User: What surface of the target does this nanobody cover? The target is a bacterial protein containing a Phage-Barnase-EndoU-ColicinE5/D-RelE like nuclease 3 domain.

Target sequence: MFKVKDPRGITVSLSRVCWNNHIIPEHPIMKHFHKEIKQTLEDPDCIFQSKISKTSHLYFRGHTHFKYGHFYLLVVVEIKVHHGYVKTSFPVYNLSKGGELLWKKD

Starting nanobody: QVQLQESGGGLVQAGGSLRLSCAASGSTSSIAVMGWYRQAPGKQRELVAVIPARFIYYADSVKGRFTISRDNAKNTVYLQMDSLRPEDTAVYYCNAILVDDPEVKYWGQGTQVTVSS

The predicted pose of the binder on its target:
């Protein structure tokens, strides 16, 4: 689908397989938020390490959408050396304090 | 670290109604997604309705007949099932995802819904 750089310089990609076989079937609302996934990876409010997987990073960003209003988006990324792969994404009410804070916007 | 308990299933005639409930217990402080899936004999489990945050989605086959709702204070999700059809017969499973461990899907034991003609 796309590759982008996050604020730490890590290249993160979203594959067609992840989008069509994981995100959309499990979280169908996400069909409207493809752009917001990209924005969340490029310009997150914060990034946390997952409590469950040390190689999973949790990207959070607030969004204002003309149709859907205000919401936060979570993007879960598997990190391998200097490349990340999106695992899943869905809207959330609140930011999590997951594991370690890895990055925060000023 | 959550446990999900479904209730409200049973036998009902076509055209009838049932209301399913799913109560979450345990470490429920950050449940981000709740929803309902169903599985008929010999078929794959399929999404029925899901409510990630405040967004609601219904499968096309149930749209207009089923209503999902969520009581965040009670960590409970409901599925009001109206105008039931024999093809709605399945085991209905509650599902939850926590924002703290979003890679883990929590499932209930399931509740049987049987719709007779």
């Amino acid at each position: 689908m796309f590759k982008v750089k996050d604020p730490r310089g890590i290249t993160v990609s979203l594959s067609r397989v992840c989008w069509n076989n994981h995100i959309i079937p499990e979280h169908p609302i996400m069909k409207h938020f493809h752009k917001e996934i990209k924005q969340t990876l490029e310009d997150p409010d914060c990034i946390f390490q997952s409590k469950i997987s040390k190689t999973s990073h949790l990207y959070f960003r607030g969004h204002t959408h003309f149709k859907y209003g205000h919401f936060y988006l979570l993007v879960v990324v598997e990190i391998k050396v200097h490349h990340g792969y999106v695992k899943t994404s869905f809207p959330v009410y609140n930011l999590s304090k997951g594991g370690e804070l890895l990055w925060k916007k000023d | 670290q959550v446990q999900l308990q479904e209730s409200g299933g049973g036998l009902v005639q076509a055209g009838g109604s049932l209301r399913l409930s799913c109560a979450a217990s345990g470490s429920t402080s950050s449940i981000a997604v709740m929803g309902w899936y169903r599985q008929a004999p010999g078929k794959q489990r399929e999404l029925v309705a899901v409510i990630p945050a405040r967004f609601i989605y219904y499968a096309d086959s149930v749209k207009g007949r089923f209503t999902i709702s969520r009581d965040n204070a009670k960590n409970t999700v409901y599925l009001q099932m109206d105008s039931l059809r024999p093809e709605d017969t399945a085991v209905y499973y509650c599902n939850a995802i926590l924002v703290d461990d979003p890679e883990v899907k929590y499932w209930g034991q399931g509740t049987q819904v049987t719709v007779s003609s």

Advisor: CDR2 covers a hydrophobic patch formed by target Ile29, Phe33, Tyr68, Phe71 and Pro91. CDR3 lies across strands carrying target Leu58, Phe60, Leu74, Val76 and Phe90, and reaches the loops around Ile52 and Ser96. Numbering is sequential along each chain, not by an antibody scheme. All structures and outcomes here are computed rather than measured, so real binding may differ.

User: With the starting design as the incumbent, what does Phe55Tyr do?

Advisor: It is expected to hurt badly. Binder Phe55 fills the hydrophobic patch, whereas tyrosine loses target Phe33 and Phe71, and neighbouring CDR2 contacts with target Pro91 go too. The added hydroxyl probably suits this greasy site poorly.

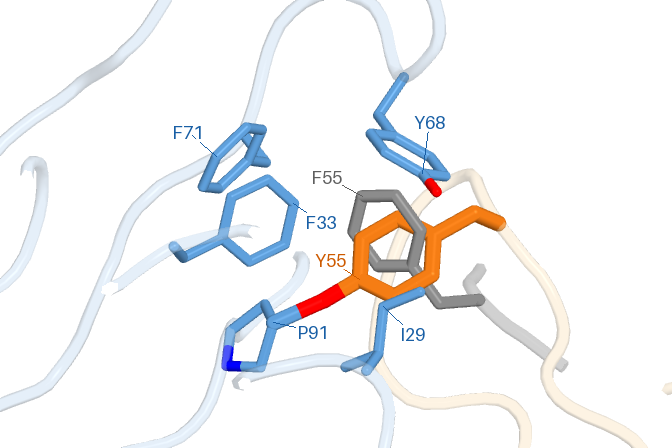
Phe55Tyr beside target Ile29, Phe33, Tyr68, Phe71 and Pro91, with the old side chain gray, the new one orange and target residues blue. Throughout, dashed lines are the polar contacts of just the one model drawn; only those that persist from model to model count as bonds in the text.

User: And Phe55Tyr + Val99Ile?

Advisor: The pair comes out behind in the prediction. Tyr55 hydrogen-bonds to the backbone of target Tyr68 but leaves Ile29, Phe33 and Pro91. Binder Ile99 touches target Phe60 and Ser96 as valine does, so poorer coverage of the patch is the likelier cause.

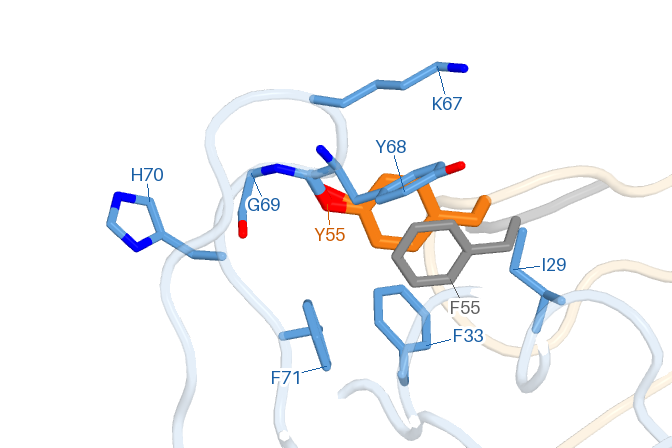
Phe55Tyr among target Ile29, Phe33, Tyr68 and Phe71.

User: What about Phe55Gln?

Advisor: It is predicted to be deleterious. Glutamine bonds to the backbone of target Tyr68, but binder Arg54 loses its own bond there, and target Phe33 is left uncovered. A polar amide seems a poor substitute for the ring.

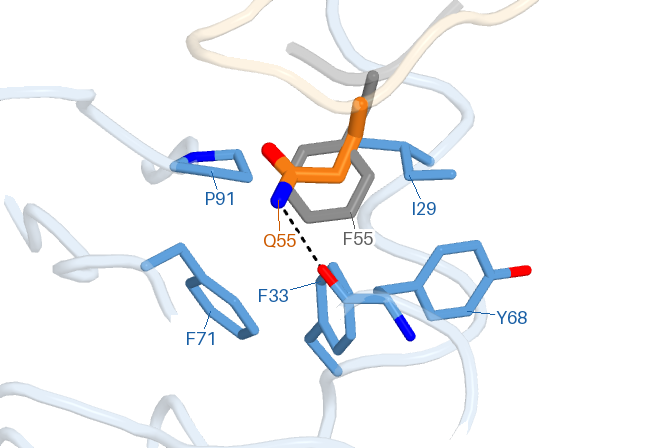
Phe55Gln with target Ile29, Phe33, Tyr68, Phe71 and Pro91.

User: How does Ala32Met fare in CDR1?

Advisor: It is predicted to diminish binding. Alanine only grazes target Phe90 and Val92, while methionine rests against Val92. That added contact doesn't explain the decline.

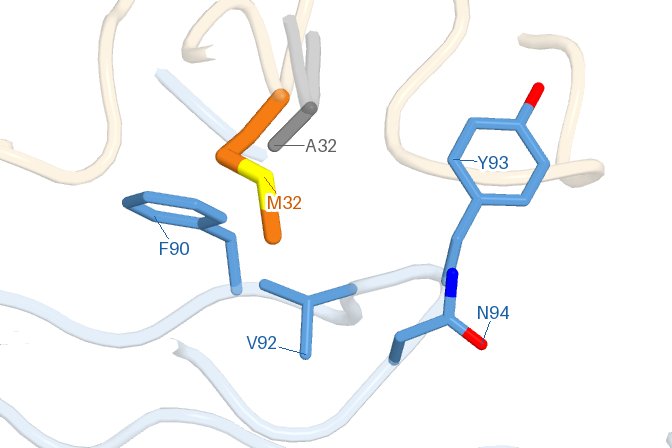
Ala32Met near target Phe90 and Val92.

User: What happens with Glu103Pro in CDR3?

Advisor: It is expected to hurt severely, and the complex can no longer be modelled reliably. The glutamate hydrogen-bonds to target Ser56, touches Val76 and forms a salt bridge with Lys87. Proline offers neither polar interaction and may also distort the loop.

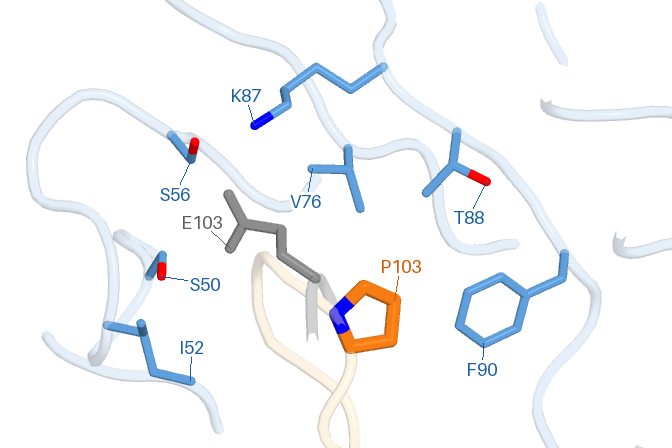
Glu103Pro with target Ser56, Val76 and Lys87.

User: And Tyr57Lys in CDR2?

Advisor: It comes out far behind in the prediction, with no dependable binding arrangement. Binder Tyr57 lies against target Pro28. Aromatic rings stack well on proline, which a flexible, charged lysine probably cannot imitate.

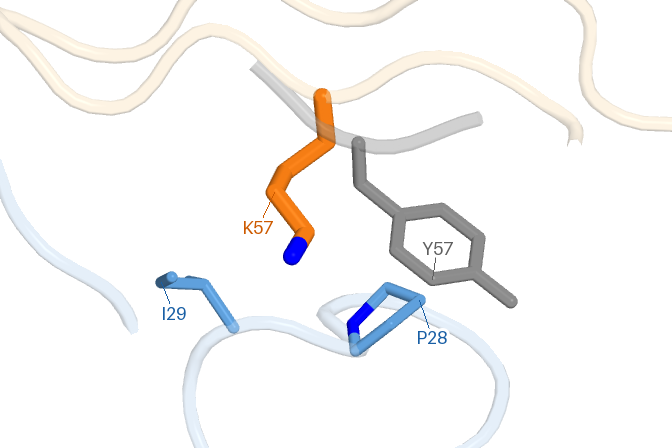
Tyr57Lys beside target Pro28 and Ile29.

User: What does Arg54Leu do?

Advisor: It is expected to hurt. Arginine touches target Tyr93 and bonds to the backbone of Tyr68 and His70. Leucine gives up those bonds and enters the hydrophobic patch, while binder Phe55 loses target Phe71 and binder Pro52 and Ala53 lose target Pro91. It may be crowding its neighbours.

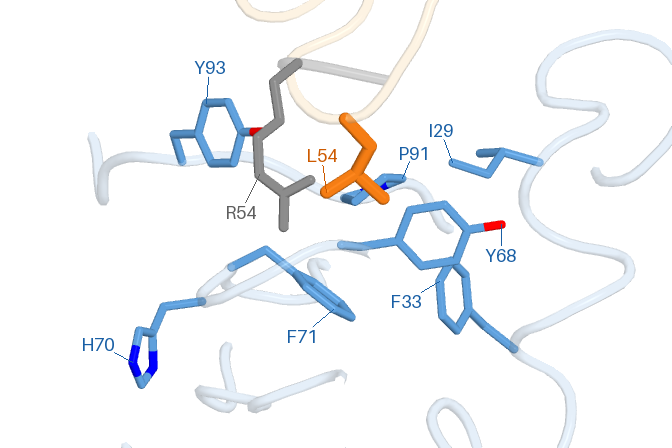
Arg54Leu among target Ile29, Phe33, Tyr68, Phe71, Pro91 and Tyr93.

User: And Arg54Glu?

Advisor: This mutation is predicted to be deleterious. Glutamate stays against target Tyr93 and bonds to it through the binder backbone. Its carboxylate cannot donate hydrogen bonds to the backbone of target Tyr68 and His70, and apparently too little compensates.

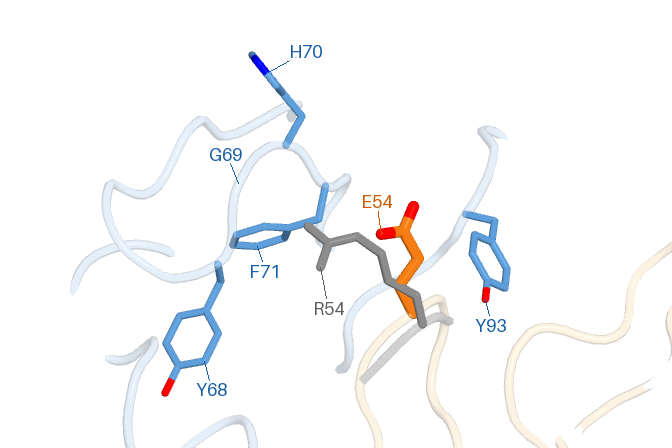
Arg54Glu near target Tyr68, His70 and Tyr93.

User: How about Phe55Leu + Val99Ile?

Advisor: Together they are predicted to diminish binding. Leu55 misses target Ile29, while Ile99 additionally reaches target Leu74. Binder Arg54 and Asp100 lose hydrogen bonds, and binder Pro102 loses target Leu58. Leucine may be too small for the patch, though either mutation could contribute.

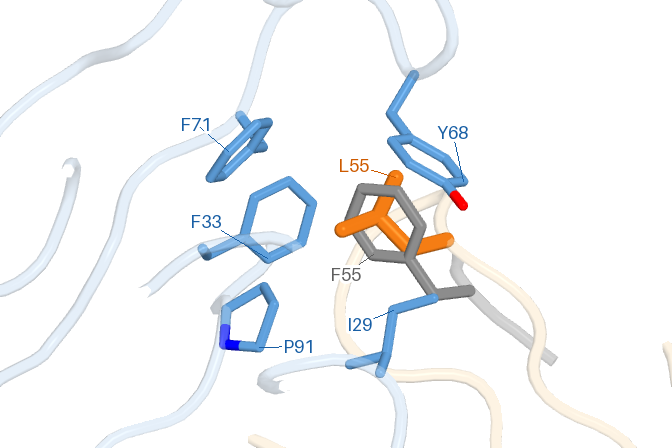
Phe55Leu with target Ile29, Phe33, Tyr68, Phe71 and Pro91.

User: What comes of Tyr57Phe + Pro102Ile?

Advisor: The combination is expected to hurt greatly, leaving the nanobody's placement uncertain. In the incumbent, Tyr57 meets target Pro28, and Pro102 nestles among target Leu58, Leu74, Val76 and Phe90. Proline may both fit that hollow and shape CDR3, but this trial cannot separate its loss from that of the tyrosine hydroxyl.

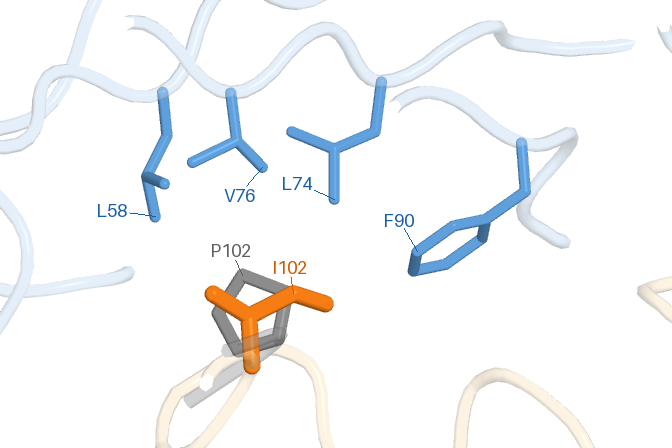
Pro102Ile among target Leu58, Leu74, Val76 and Phe90.

User: And Val33Ile + Asp100Gly?

Advisor: This trial comes out behind in the prediction. Binder position 33 keeps its contact with target Phe90, but Gly100 loses the hydrogen bond to target Ser96 and merely brushes the nearby surface. That lost bond or a looser loop could be responsible, though isoleucine is not cleared.

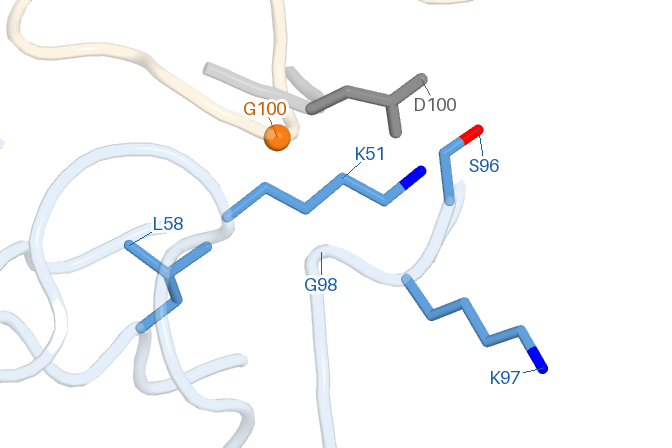
Asp100Gly near target Lys51, Leu58, Ser96 and Gly98.

User: What does Asp101Glu do?

Advisor: It is predicted to boost binding greatly and becomes the incumbent. Both acids touch target Ile52, but now binder Glu103 and Val104 join in, with Glu103 leaving target Val76. The extra methylene keeps the charge and plausibly lets CDR3 settle more closely around Ile52.

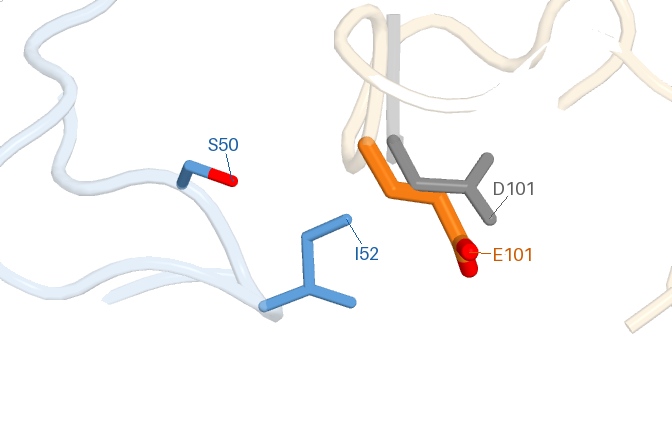
Asp101Glu beside target Ser50 and Ile52.

User: With Glu101 in place, how does Phe55Tyr fare?

Advisor: It is again expected to hurt. Tyrosine bonds to the backbone of target Tyr68 but loses Phe33 and Phe71. The bond apparently cannot repay the lost aromatic packing.

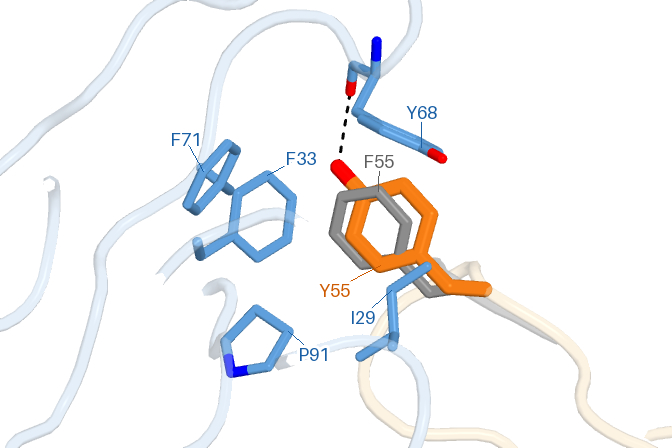
Phe55Tyr against target Ile29, Phe33, Tyr68, Phe71 and Pro91.

User: And Ile97Val?

Advisor: It is predicted to be neutral, so the incumbent keeps Ile97. Both side chains rest on target Phe90, and binder Val33 gains contact with target His27. Isoleucine's extra carbon seems dispensable.

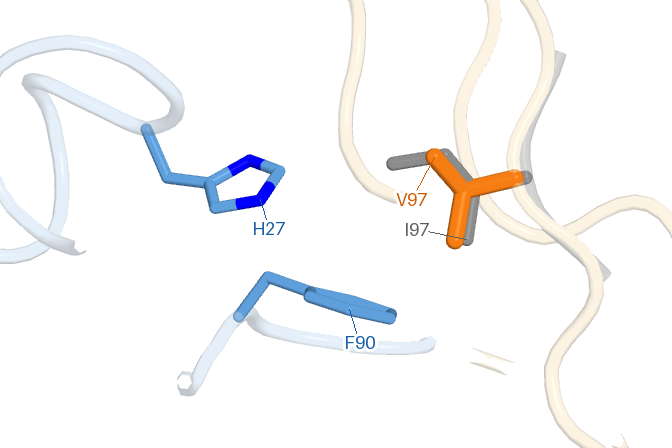
Ile97Val with target His27 and Phe90.

User: What about Val33Met + Asp100Tyr?

Advisor: The pair is predicted to be deleterious. Met33 retains target Phe90. In this incumbent, Asp100 bonds to target Ser96 and the backbone of Lys51, Lys97 and Gly98. Tyrosine reaches target Phe48 and Phe60 but drops the Lys97 and Gly98 bonds, while binder Ala53 loses its bond to target Tyr93. A small acid may suit this loop better, although methionine could share the blame.

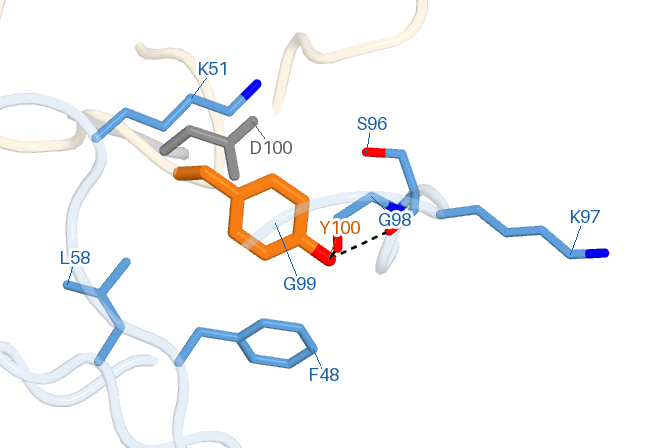
Asp100Tyr near target Phe48, Lys51, Ser96, Lys97 and Gly98.

User: And Glu101Asp + Lys105Ser?

Advisor: They come out far behind in the prediction. Asp101 still touches target Ile52, but binder Glu103 no longer does, and Ser105 loses the salt bridge to target Glu26. Since this undoes a strongly favourable mutation, position 101 probably accounts for much of the drop.

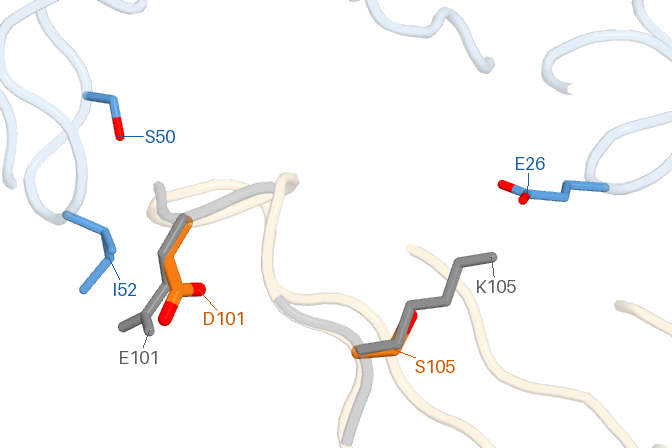
Glu101Asp + Lys105Ser with target Glu26, Ser50 and Ile52.

User: What happens with Pro52Glu + Arg54Gly?

Advisor: The pair is expected to help, and both mutations enter the incumbent. Binder Glu52 keeps proline's contact with target Pro91, adds Ile29 and hydrogen-bonds to His27. Gly54 gives up arginine's packing against target Tyr93 but bonds to it through the backbone, replacing a bond from binder Ala53. Glycine's flexibility may help glutamate reach the histidine, but neither is tested alone.

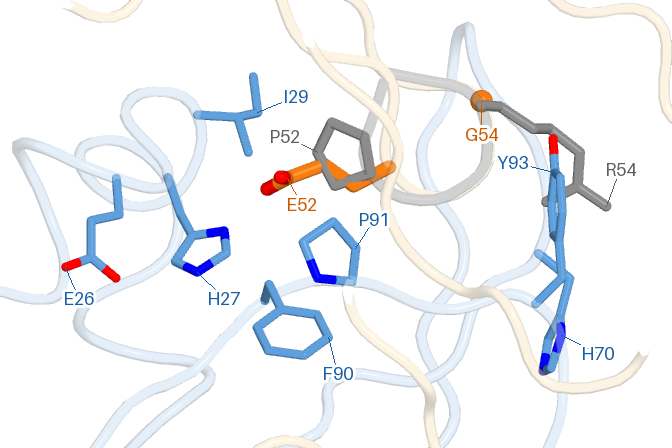
Pro52Glu + Arg54Gly among target His27, Ile29, Pro91 and Tyr93.

User: From there, what does Glu52Leu + Glu103Leu do?

Advisor: It is predicted to diminish binding sharply. Leu52 retains only target Pro91, losing His27 and Ile29. Leu103 trades target Ile52 and hydrogen bonds to Ser50 and Ser56 for contact with Val76 and Thr88. Binder Asp100 also loses bonds to target Lys51 and Ser96. Hydrophobic contact seems a poor exchange for these polar anchors, though the damage cannot be apportioned.

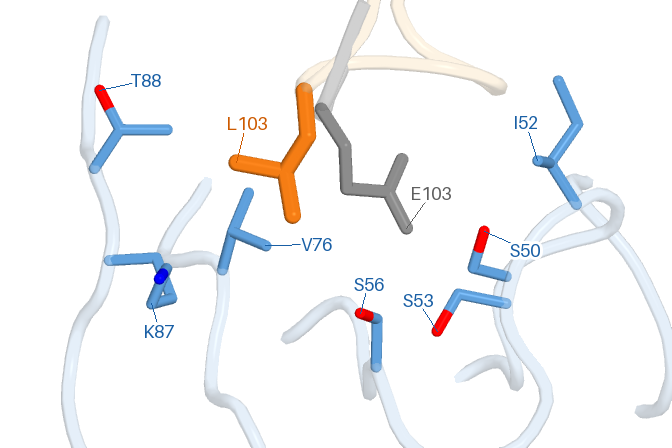
Glu103Leu near target Ser50, Ile52, Ser56, Val76 and Thr88.

User: And Lys105Asn?

Advisor: It comes out level in the prediction, and Lys105 stays. Asparagine gives up the salt bridge to target Glu26 and finds no lasting partner, suggesting that the bridge adds little.

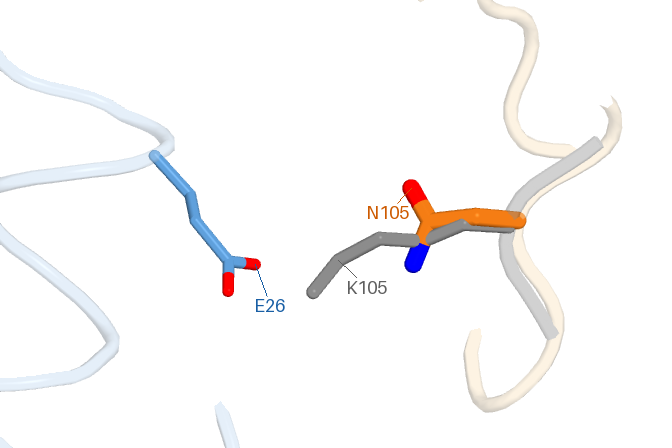
Lys105Asn beside target Glu26.

User: Which design is best overall, and what does this target want?

Advisor: The best carries Pro52Glu + Arg54Gly + Asp101Glu. It comes out far ahead of the start in the prediction, with a confidently modelled interface.

Final nanobody: QVQLQESGGGLVQAGGSLRLSCAASGSTSSIAVMGWYRQAPGKQRELVAVIEAGFIYYADSVKGRFTISRDNAKNTVYLQMDSLRPEDTAVYYCNAILVDEPEVKYWGQGTQVTVSS

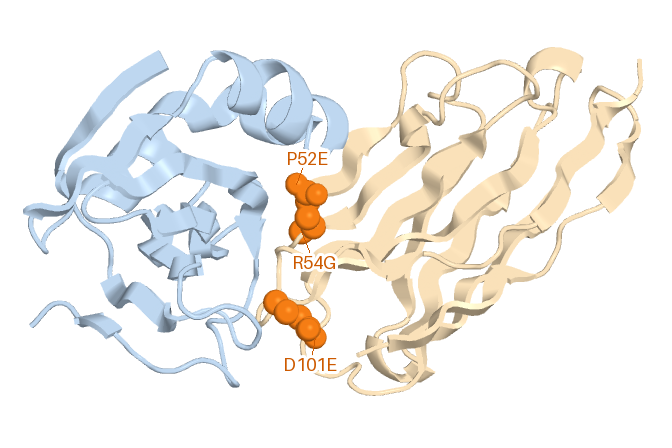
The whole final complex, with the target pale blue, the binder pale orange and side chains that differ from the start as orange spheres.

In CDR2, the predictions favor phenylalanine at 55 to fill the hydrophobic patch and tyrosine at 57 against target Pro28. They also favor glutamate at 52, bonding to target His27, when paired with glycine at 54.

In CDR3, they favor glutamate over aspartate at 101, beside target Ile52, and glutamate at 103 for target Ser50 and Ser56. Aspartate at 100, bonding to the target's Ser96 loop, and proline at 102, in the hydrophobic hollow, look worth keeping, although both are changed only in pairs. Position 97 accepts isoleucine or valine against target Phe90, and the salt bridge from 105 appears optional.

The predictions argue against polar or smaller replacements at binder position 55, methionine at 32, leucine or glutamate at 54, lysine at 57, proline at 103, and trading the hydrogen-bonding acids for hydrophobic side chains.